# Substitutions in an antibody Fv modelled against NifT

The target was the putative nitrogen fixation protein NifT from Gammaproteobacteria.

Target sequence: MANIILRQRADGMHCYIAKKDLEAKVTFLEFDRPDYWGGRIELESGQDWFIAPLTARPAFPVTLRAKKCES

Starting Fv, with VH and VL each numbered sequentially: VH: QVQLVQSGAEVKKPGASVKVSCKASGYTVNPLIAHWVRQAPGQGLEWVGWIYIGLGLQFYAQKFRGRVTMTRDTSISTAYMELSRLRSDDTAVYYCARQFITKNKIIDRYWGRGTLVTVSS VL: QAVLTQPPSVSGAPGQRVTISCTGSSSPSGIFLVGHWYQQLPGTAPKLLIYGADYRPSGVPDRFSGSKSGTSASLAITGLQAEDEADYYCQSSSIEDFEMVFGGGTQLTVL

Structure prediction before any mutation:
């Protein structure tokens, strides 16, 4: 489990992983719907993370708990 | 429409384990989350945990960590909850509440009828 | 750990309006109370009444409504009927710990 920060930038969504001081572009988000948002996140770094799905799209920037997925 | 069928009532002795099943049937949907919620006689709802079906990731309430295991078999659309080292205060109705997604909508918090687990000596 | 507080009971006469409150803790992420509401009739499984604070699923009468403000949510029932006599639970999720939390439940009595 780690805190991540998701933000919208001019070139797309970016994920900052606070404990690693690492930022990467988000290349995939499993659910990006008004009524269901989150799930598996793929980063351009090759890492996959999981966010428990929300019942609404959050306002950005947002700080969330995420679980790193095993490949 | 989705139908949820839970396994039948069980009577267990203290120290035993129980495994409750929750099978989804009906039209084709993509399963998302299976919640497990219990209700002791005369008591409120207590969340036990949930499993994210696609990745097989489990999230348990702290009270049950170390005693509960949630699994699934996607080939038969069935979610499972196993509770070990049973004690009398585990006597409750155990509900599955499942979430599915179609192209157009979320089918959220659709509940099974419950499975009574009685733990007595 | 998030805690949801509901009154243990409320009552109303047929035709009246009642409200049931649900107050939860806040979360650092600002996502703390989802605002789901469940009705549990005697001897039955719970049923979803309100999804995501104010959305009413198909088949739920429009006299049931939900609202959310800050760390609080409210279920309102207008035109109270005898069949509304039930237990009502609010639910939230804590994103920080992936936990799901129910309120203690509210017993609604129709006088």

All structures and outcomes came from computing and comparing predicted complexes, and none was measured.

## Trial 1: VH W50M

VH Trp50, which rested against target Phe50 and Ala52 from CDR-H2, was replaced by methionine. The variant was predicted to bind much more weakly, and the starting sequence remained the working design. No reliable binding geometry emerged, but a flexible methionine probably could not replace the broad, rigid face of the indole.

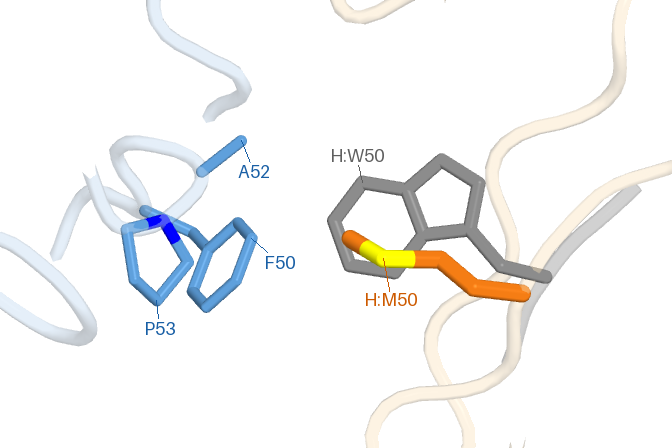
VH W50M beside target Phe50, Ala52 and Pro53, with the old side chain gray, the new one orange and target residues blue. The close-ups each come from a single predicted structure, whose polar contacts are dashed; only those that persist from model to model count as bonds in the text.

## Trial 2: VH Q99I + VH I106K + VL D97T

In CDR-H3, VH Gln99 hydrogen-bonded to target Tyr36 and VH Ile106 lay against it, while VL Asp97 had no steady partner. They became isoleucine, lysine and threonine, respectively. Predicted binding was weaker. The variant could not be placed with confidence, and although disruption around target Tyr36 was plausible, no single substitution could be blamed.

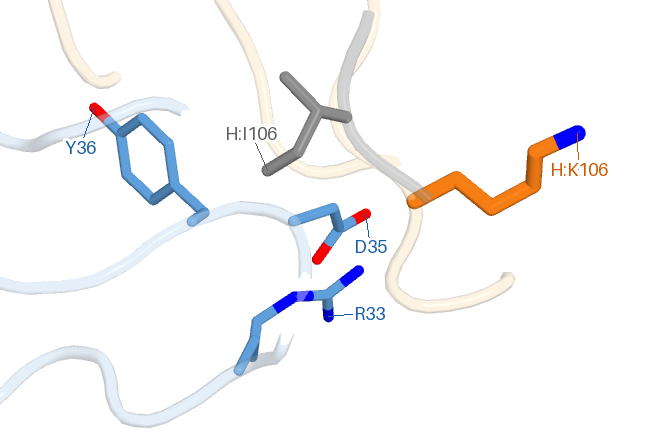
VH I106K, laid onto the earlier design's pose, near target Arg33, Asp35 and Tyr36.

## Trial 3: VH Q99Y

Tyrosine replaced VH Gln99, which both touched target Tyr36 and hydrogen-bonded to it. Predicted affinity decreased. The new contacts were uncertain, though a bulky ring may have been unable to put its hydroxyl where the glutamine amide had been.

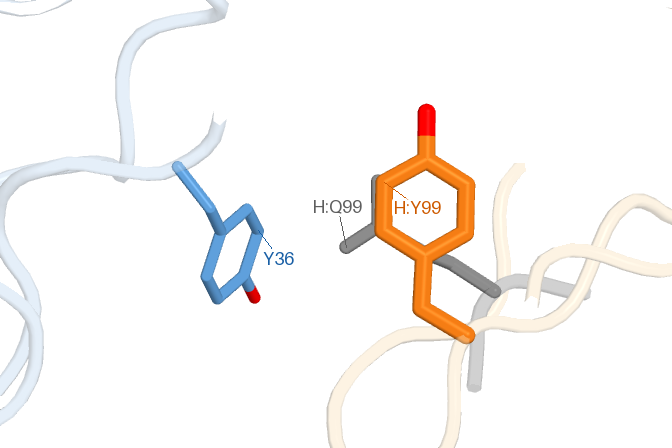
VH Q99Y next to target Tyr36.

## Trial 4: VH I101L

VH Ile101, a CDR-H3 residue lying against target Phe31 and Arg33, was changed to leucine. The modelled interaction got stronger, and the substitution entered the working design. Leucine only grazed the same residues, so the contacts did not explain the gain.

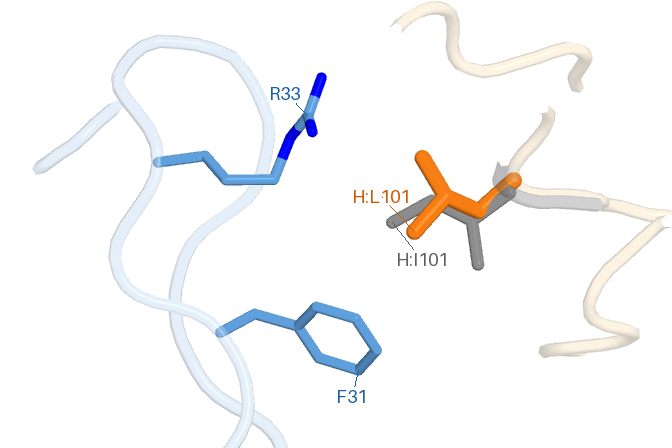
VH I101L with target Phe31 and Arg33.

## Trial 5: VH Q99M

Methionine took the place of VH Gln99, the hydrogen-bond partner of target Tyr36. This variant was predicted to bind more weakly. Methionine still met the tyrosine but made no hydrogen bond, while VH Trp50 gained contact with target Pro53, and VL Glu96 with target Arg65. Because methionine and glutamine are similar in size, the result suggested that the polar amide mattered more than simply filling the space.

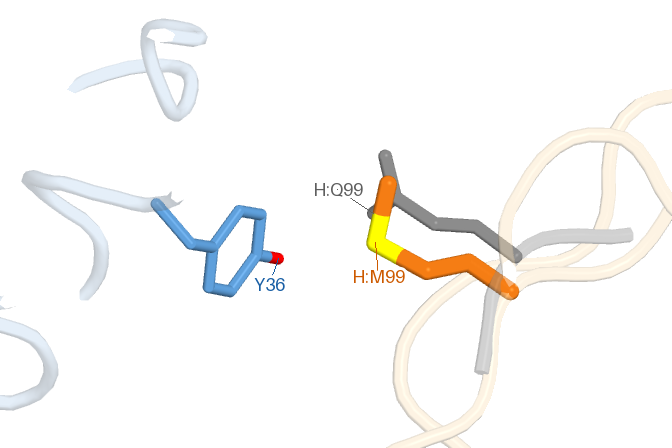
VH Q99M beside target Tyr36.

## Trial 6: VH Y52F

VH Tyr52 in CDR-H2 hydrogen-bonded to target Glu30 and lay against target Glu30, Phe50 and Pro53. With phenylalanine in its place, predicted binding was far weaker, and no dependable pose was found. Only the hydroxyl had been removed, which pointed to its bond with the glutamate as an important anchor.

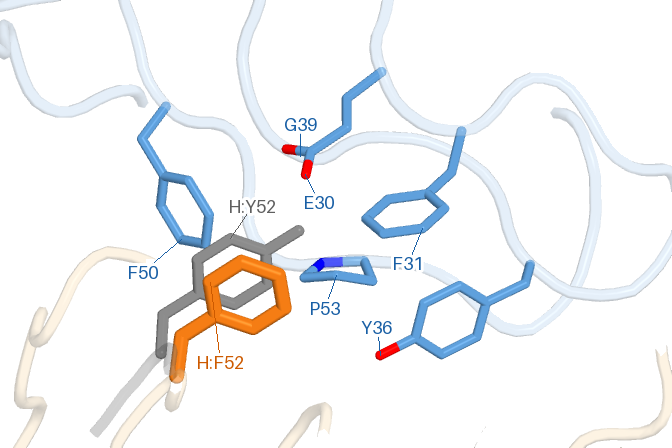
VH Y52F among target Glu30, Phe31, Tyr36, Phe50 and Pro53.

## Trial 7: VH I33N + VH Q99I + VH I106K

Asparagine replaced VH Ile33, a CDR-H1 residue that brushed target Tyr36 and Pro53. Isoleucine and lysine also replaced VH Gln99 and Ile106, both partners of that tyrosine. The modelled interaction got weaker. VH Asn33 now hydrogen-bonded to target Tyr36, but VH Ile99 scarcely reached it, and VH Lys106 only skimmed target Arg33. The new bond apparently did not make up for the interactions given up.

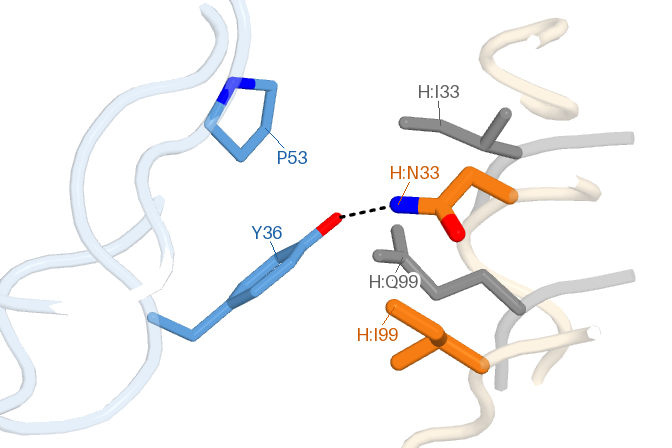
VH I33N + VH Q99I with target Tyr36 and Pro53.

## Trial 8: VH L101F

VH Leu101, in light contact with target Phe31 and Arg33, became phenylalanine. Predicted affinity fell. The new ring settled against target Phe31, but VH Gln99 lost its hydrogen bond to target Tyr36. The extra bulk may have shifted CDR-H3 at the expense of a more valuable interaction.

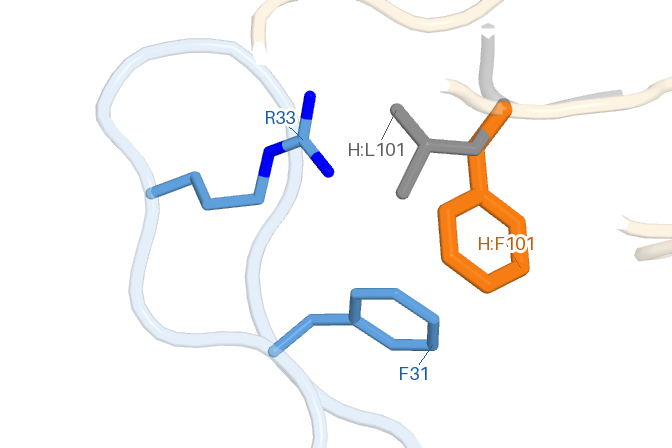
VH L101F near target Phe31 and Arg33.

## Trial 9: VH L55A

Alanine was substituted for VH Leu55, which sat against target Arg40 and Phe50 from CDR-H2. Predicted affinity decreased sharply, and the binder's position became uncertain. A methyl group was probably too short to preserve the nonpolar cover that leucine gave target Phe50.

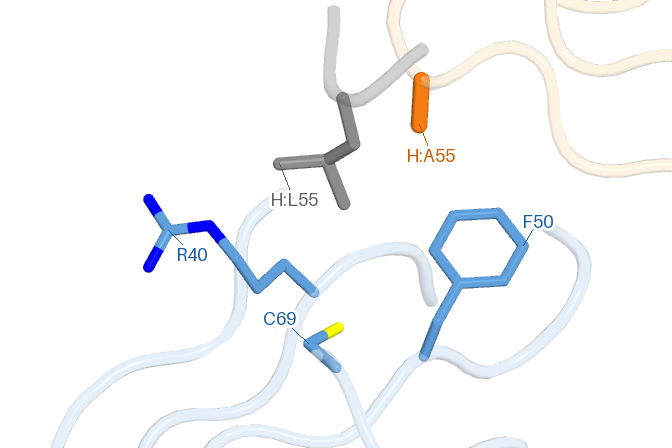
VH L55A with target Arg40, Phe50 and Cys69.

## Trial 10: VH I106K

VH Ile106, which contacted target Tyr36, was changed to lysine on its own. Predicted binding was essentially unchanged, and the working design kept isoleucine. Lysine made only a glancing contact with target Arg33, so the original packing seemed dispensable. This suggested that the losses in trials 2 and 7 depended on the accompanying substitutions, possibly the shared VH Q99I.

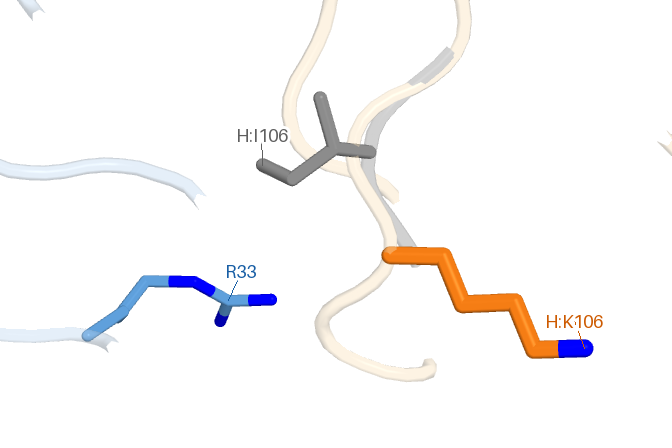
VH I106K near target Arg33, with the old binder laid onto the new pose.

## Trial 11: VH L57I + VL F98W + VL M100Y

VH Leu57, lying on target Phe50, became isoleucine. In CDR-L3, tryptophan replaced VL Phe98, which touched target Met1, Phe50, Ala52 and Arg65, and tyrosine replaced VL Met100, which had no consistent contact. The variant was predicted to bind more tightly, and all three substitutions were carried forward.

VL Trp98 kept the phenylalanine's partners, reached target Ala66 and Lys67, and hydrogen-bonded to the backbone of target Arg65. VH Ile57 stayed on target Phe50, VL Tyr100 brushed target Pro53, and VH Phe59 lost contact with target Phe50 and Lys67. The larger indole, with its NH donor, offered a likely explanation, but its contribution was not isolated.

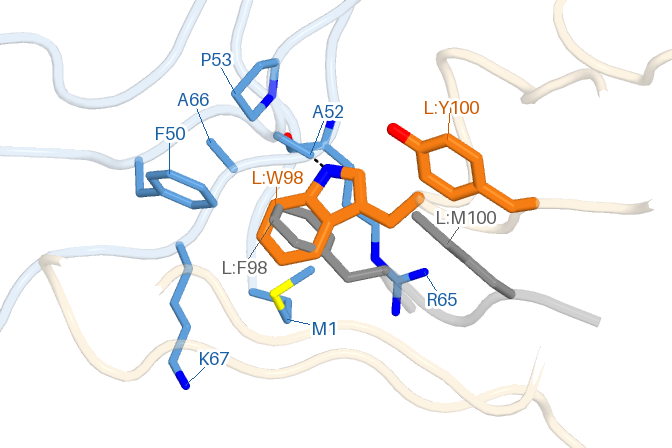
VL F98W + VL M100Y with target Met1, Phe50, Ala52, Pro53 and Arg65 to Lys67.

## Trial 12: VH L32Y + VH I57Y + VL W98F

Tyrosines replaced VH Leu32, which lay against target Phe31 and Tyr36, and VH Ile57, which met target Phe50. VL Trp98, bonded to the backbone of target Arg65, returned to phenylalanine. The modelled interaction got much weaker, with no trustworthy pose. Earlier designs had accommodated VL Phe98, so crowding by one or both tyrosines may have contributed.

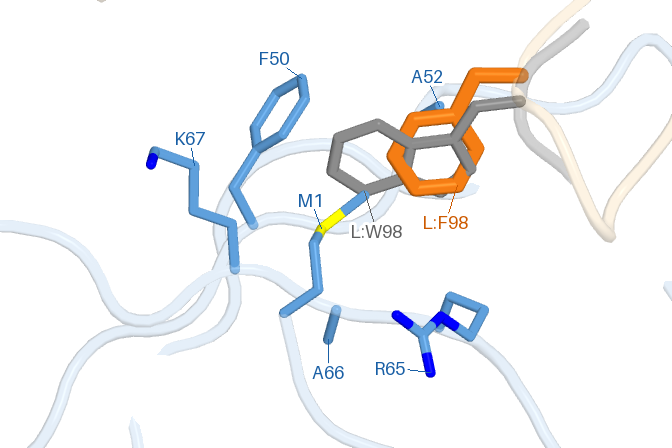
VL W98F among target Met1, Phe50, Ala52 and Arg65 to Lys67.

## Trial 13: VL W98A

VL Trp98, which spanned target Met1, Phe50, Ala52 and Arg65 to Lys67, was changed to alanine. Weaker binding was predicted. Alanine retained just a faint contact with target Ala52, and VL Tyr51 lost a hydrogen bond to the backbone of target Asp35. VH Phe59 picked up target Met1 and Ala52, and VH Leu101 closed on target Phe31, but these contacts apparently could not replace the indole's surface and hydrogen bond.

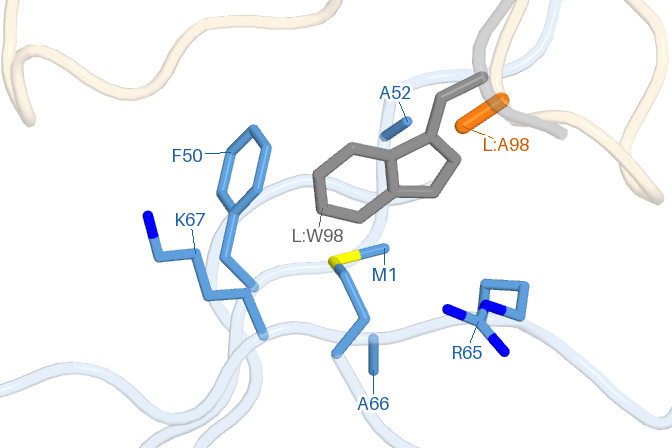
VL W98A with target Met1, Phe50, Ala52 and Arg65 to Lys67.

## Trial 14: VL S93Q

Glutamine replaced VL Ser93, a CDR-L3 residue without a lasting target contact. Predicted affinity increased, and this variant became the working design. VL Gln93 hydrogen-bonded to the backbone of target Pro53 and Thr55 and rested on target Leu54. Elsewhere, VH Ile57 reached target Lys67, and VL Glu96 formed a backbone-to-backbone hydrogen bond with target Arg65. The longer side chain probably bridged a gap that serine could not, bringing an amide able to both donate and accept hydrogen bonds to the target loop.

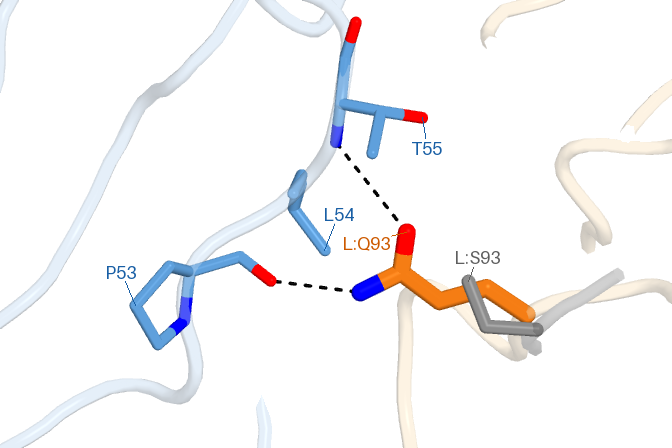
VL S93Q beside target Pro53, Leu54 and Thr55.

## Trial 15: VH I107L + VL Q93E + VL E96L

Leucines replaced VH Ile107, which touched target Tyr36, and VL Glu96, whose backbone paired with that of target Arg65. VL Gln93, bonded to target Pro53 and Thr55, became glutamate. The combination was predicted to bind more weakly.

VH Leu107 had no steady partner, VL Glu93 lay against target Thr55, and VL Leu96 met target Thr63 and Leu64. Neither VL position kept its hydrogen bonds. A charged glutamate cannot donate to a backbone carbonyl, which may have accounted for part of the loss.

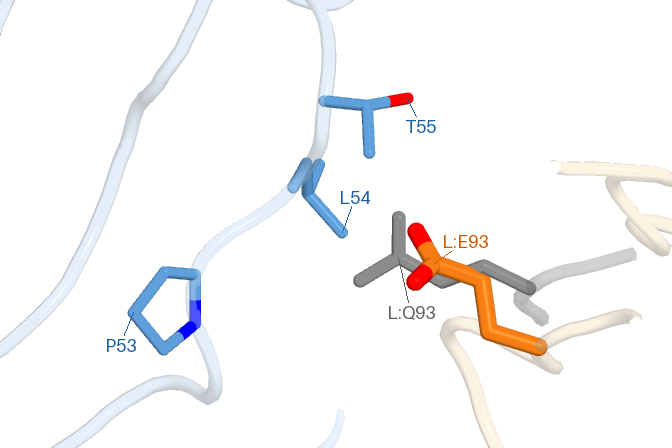
VL Q93E with target Pro53, Leu54 and Thr55.

## Trial 16: VH Y52N + VH F59H + VH I107V

VH Tyr52 engaged target Glu30 and Phe50, VH Phe59 touched target Met1 and Arg65, and VH Ile107 met target Tyr36. They became asparagine, histidine and valine, respectively. Predicted binding was much weaker, and the arrangement of the complex was unresolved. Losing the tyrosine was a plausible cause given trial 6, since asparagine has a much shorter reach, though the other substitutions may also have mattered.

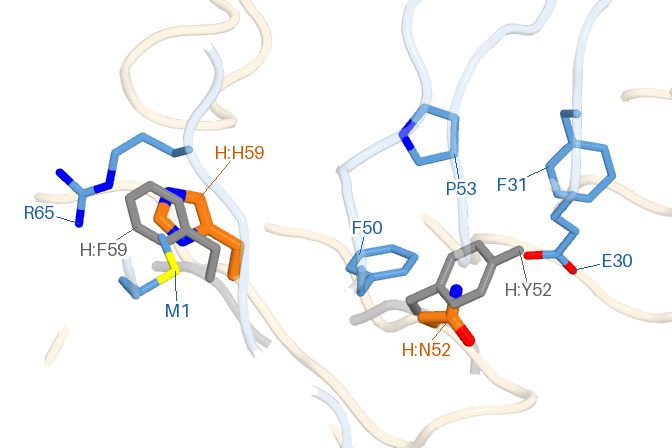
VH Y52N + VH F59H among target Met1, Glu30, Phe50 and Arg65.

## Trial 17: VH L32F + VH Y52G + VH F59P

Phenylalanine replaced VH Leu32 beside target Phe31 and Tyr36, glycine replaced VH Tyr52 beside target Glu30 and Phe50, and proline replaced VH Phe59 beside target Met1 and Arg65. Predicted affinity dropped steeply. No contacts could be reliably assigned. Glycine removed the tyrosine's ring and hydroxyl, and both glycine and proline could have altered the shape of CDR-H2, but the effects were not separable.

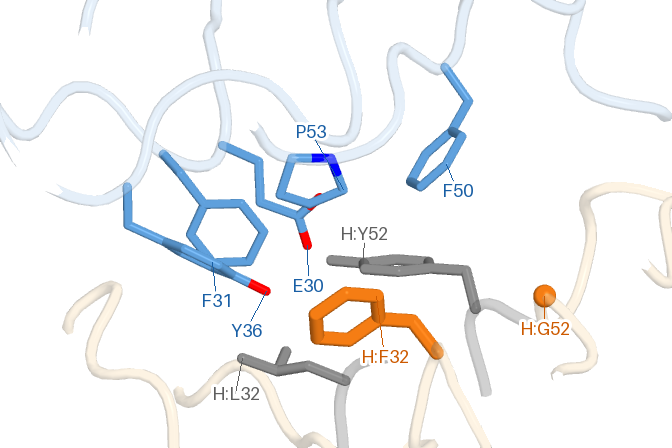
VH Y52G + VH L32F with target Glu30, Phe31, Tyr36, Phe50 and Pro53.

## Trial 18: VH L101I

VH Leu101, still grazing target Phe31 and Arg33, was returned to isoleucine. The modelled interaction stayed about the same, and leucine was retained. Isoleucine rested against target Phe31. The advantage of leucine in trial 4 therefore seemed to depend on the rest of the interface.

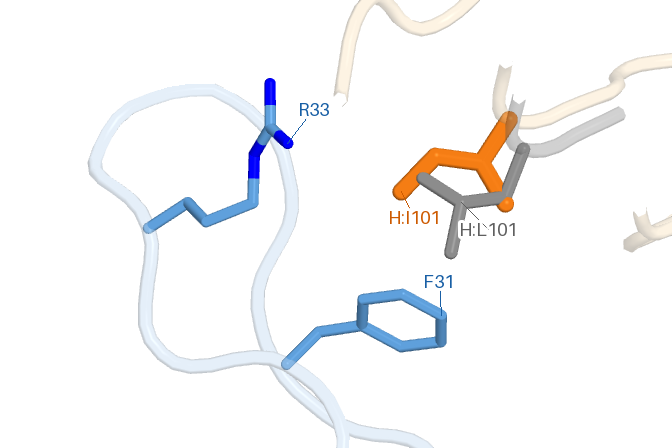
VH L101I near target Phe31 and Arg33.

## The design with VH L57I + VH I101L + VL S93Q + VL F98W + VL M100Y

The working design from trial 14 was the best overall. It was predicted to bind far more tightly than the starting Fv, and its interface was modelled with confidence.

Final sequence: VH: QVQLVQSGAEVKKPGASVKVSCKASGYTVNPLIAHWVRQAPGQGLEWVGWIYIGLGIQFYAQKFRGRVTMTRDTSISTAYMELSRLRSDDTAVYYCARQFLTKNKIIDRYWGRGTLVTVSS VL: QAVLTQPPSVSGAPGQRVTISCTGSSSPSGIFLVGHWYQQLPGTAPKLLIYGADYRPSGVPDRFSGSKSGTSASLAITGLQAEDEADYYCQSQSIEDWEYVFGGGTQLTVL

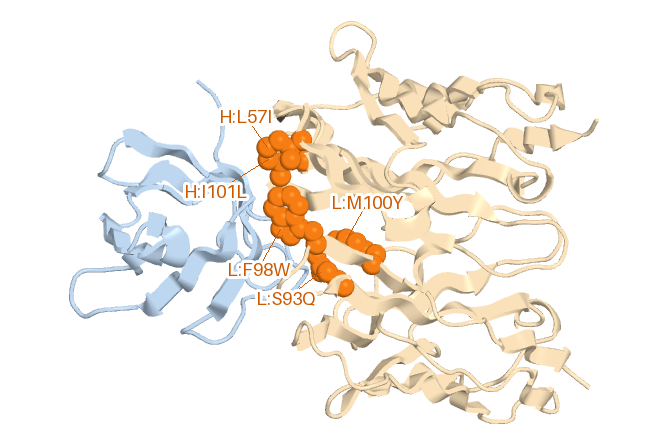
The final complex, with the target pale blue, the binder pale orange and side chains that differ from the start as orange spheres.

## What the predictions favored against NifT

The predictions favored large nonpolar side chains around target Phe50, supplied by VH Trp50, Tyr52, Leu55 and Ile57 together with VL Trp98. Smaller residues at VH 50, VH 55 or VL 98 each weakened predicted binding, greatly so at the two VH positions.

They also favored well-placed hydrogen bonds around this patch: the VH Tyr52 hydroxyl to target Glu30, the VH Gln99 amide to target Tyr36, the VL Trp98 indole to the backbone of target Arg65, and the VL Gln93 amide to the backbone of target Pro53 and Thr55. There was more freedom at VH 106, which tolerated lysine, and at VH 101, where leucine and isoleucine were comparable in the final design.

The changes to avoid, according to the predictions, were shrinking the side chains around target Phe50, removing the hydroxyl at VH 52, replacing the amide at VH 99 and putting phenylalanine at VH 101. Aromatic residues at VH 32 and glutamate at VL 93 were also suspect, although they were tried only alongside other substitutions.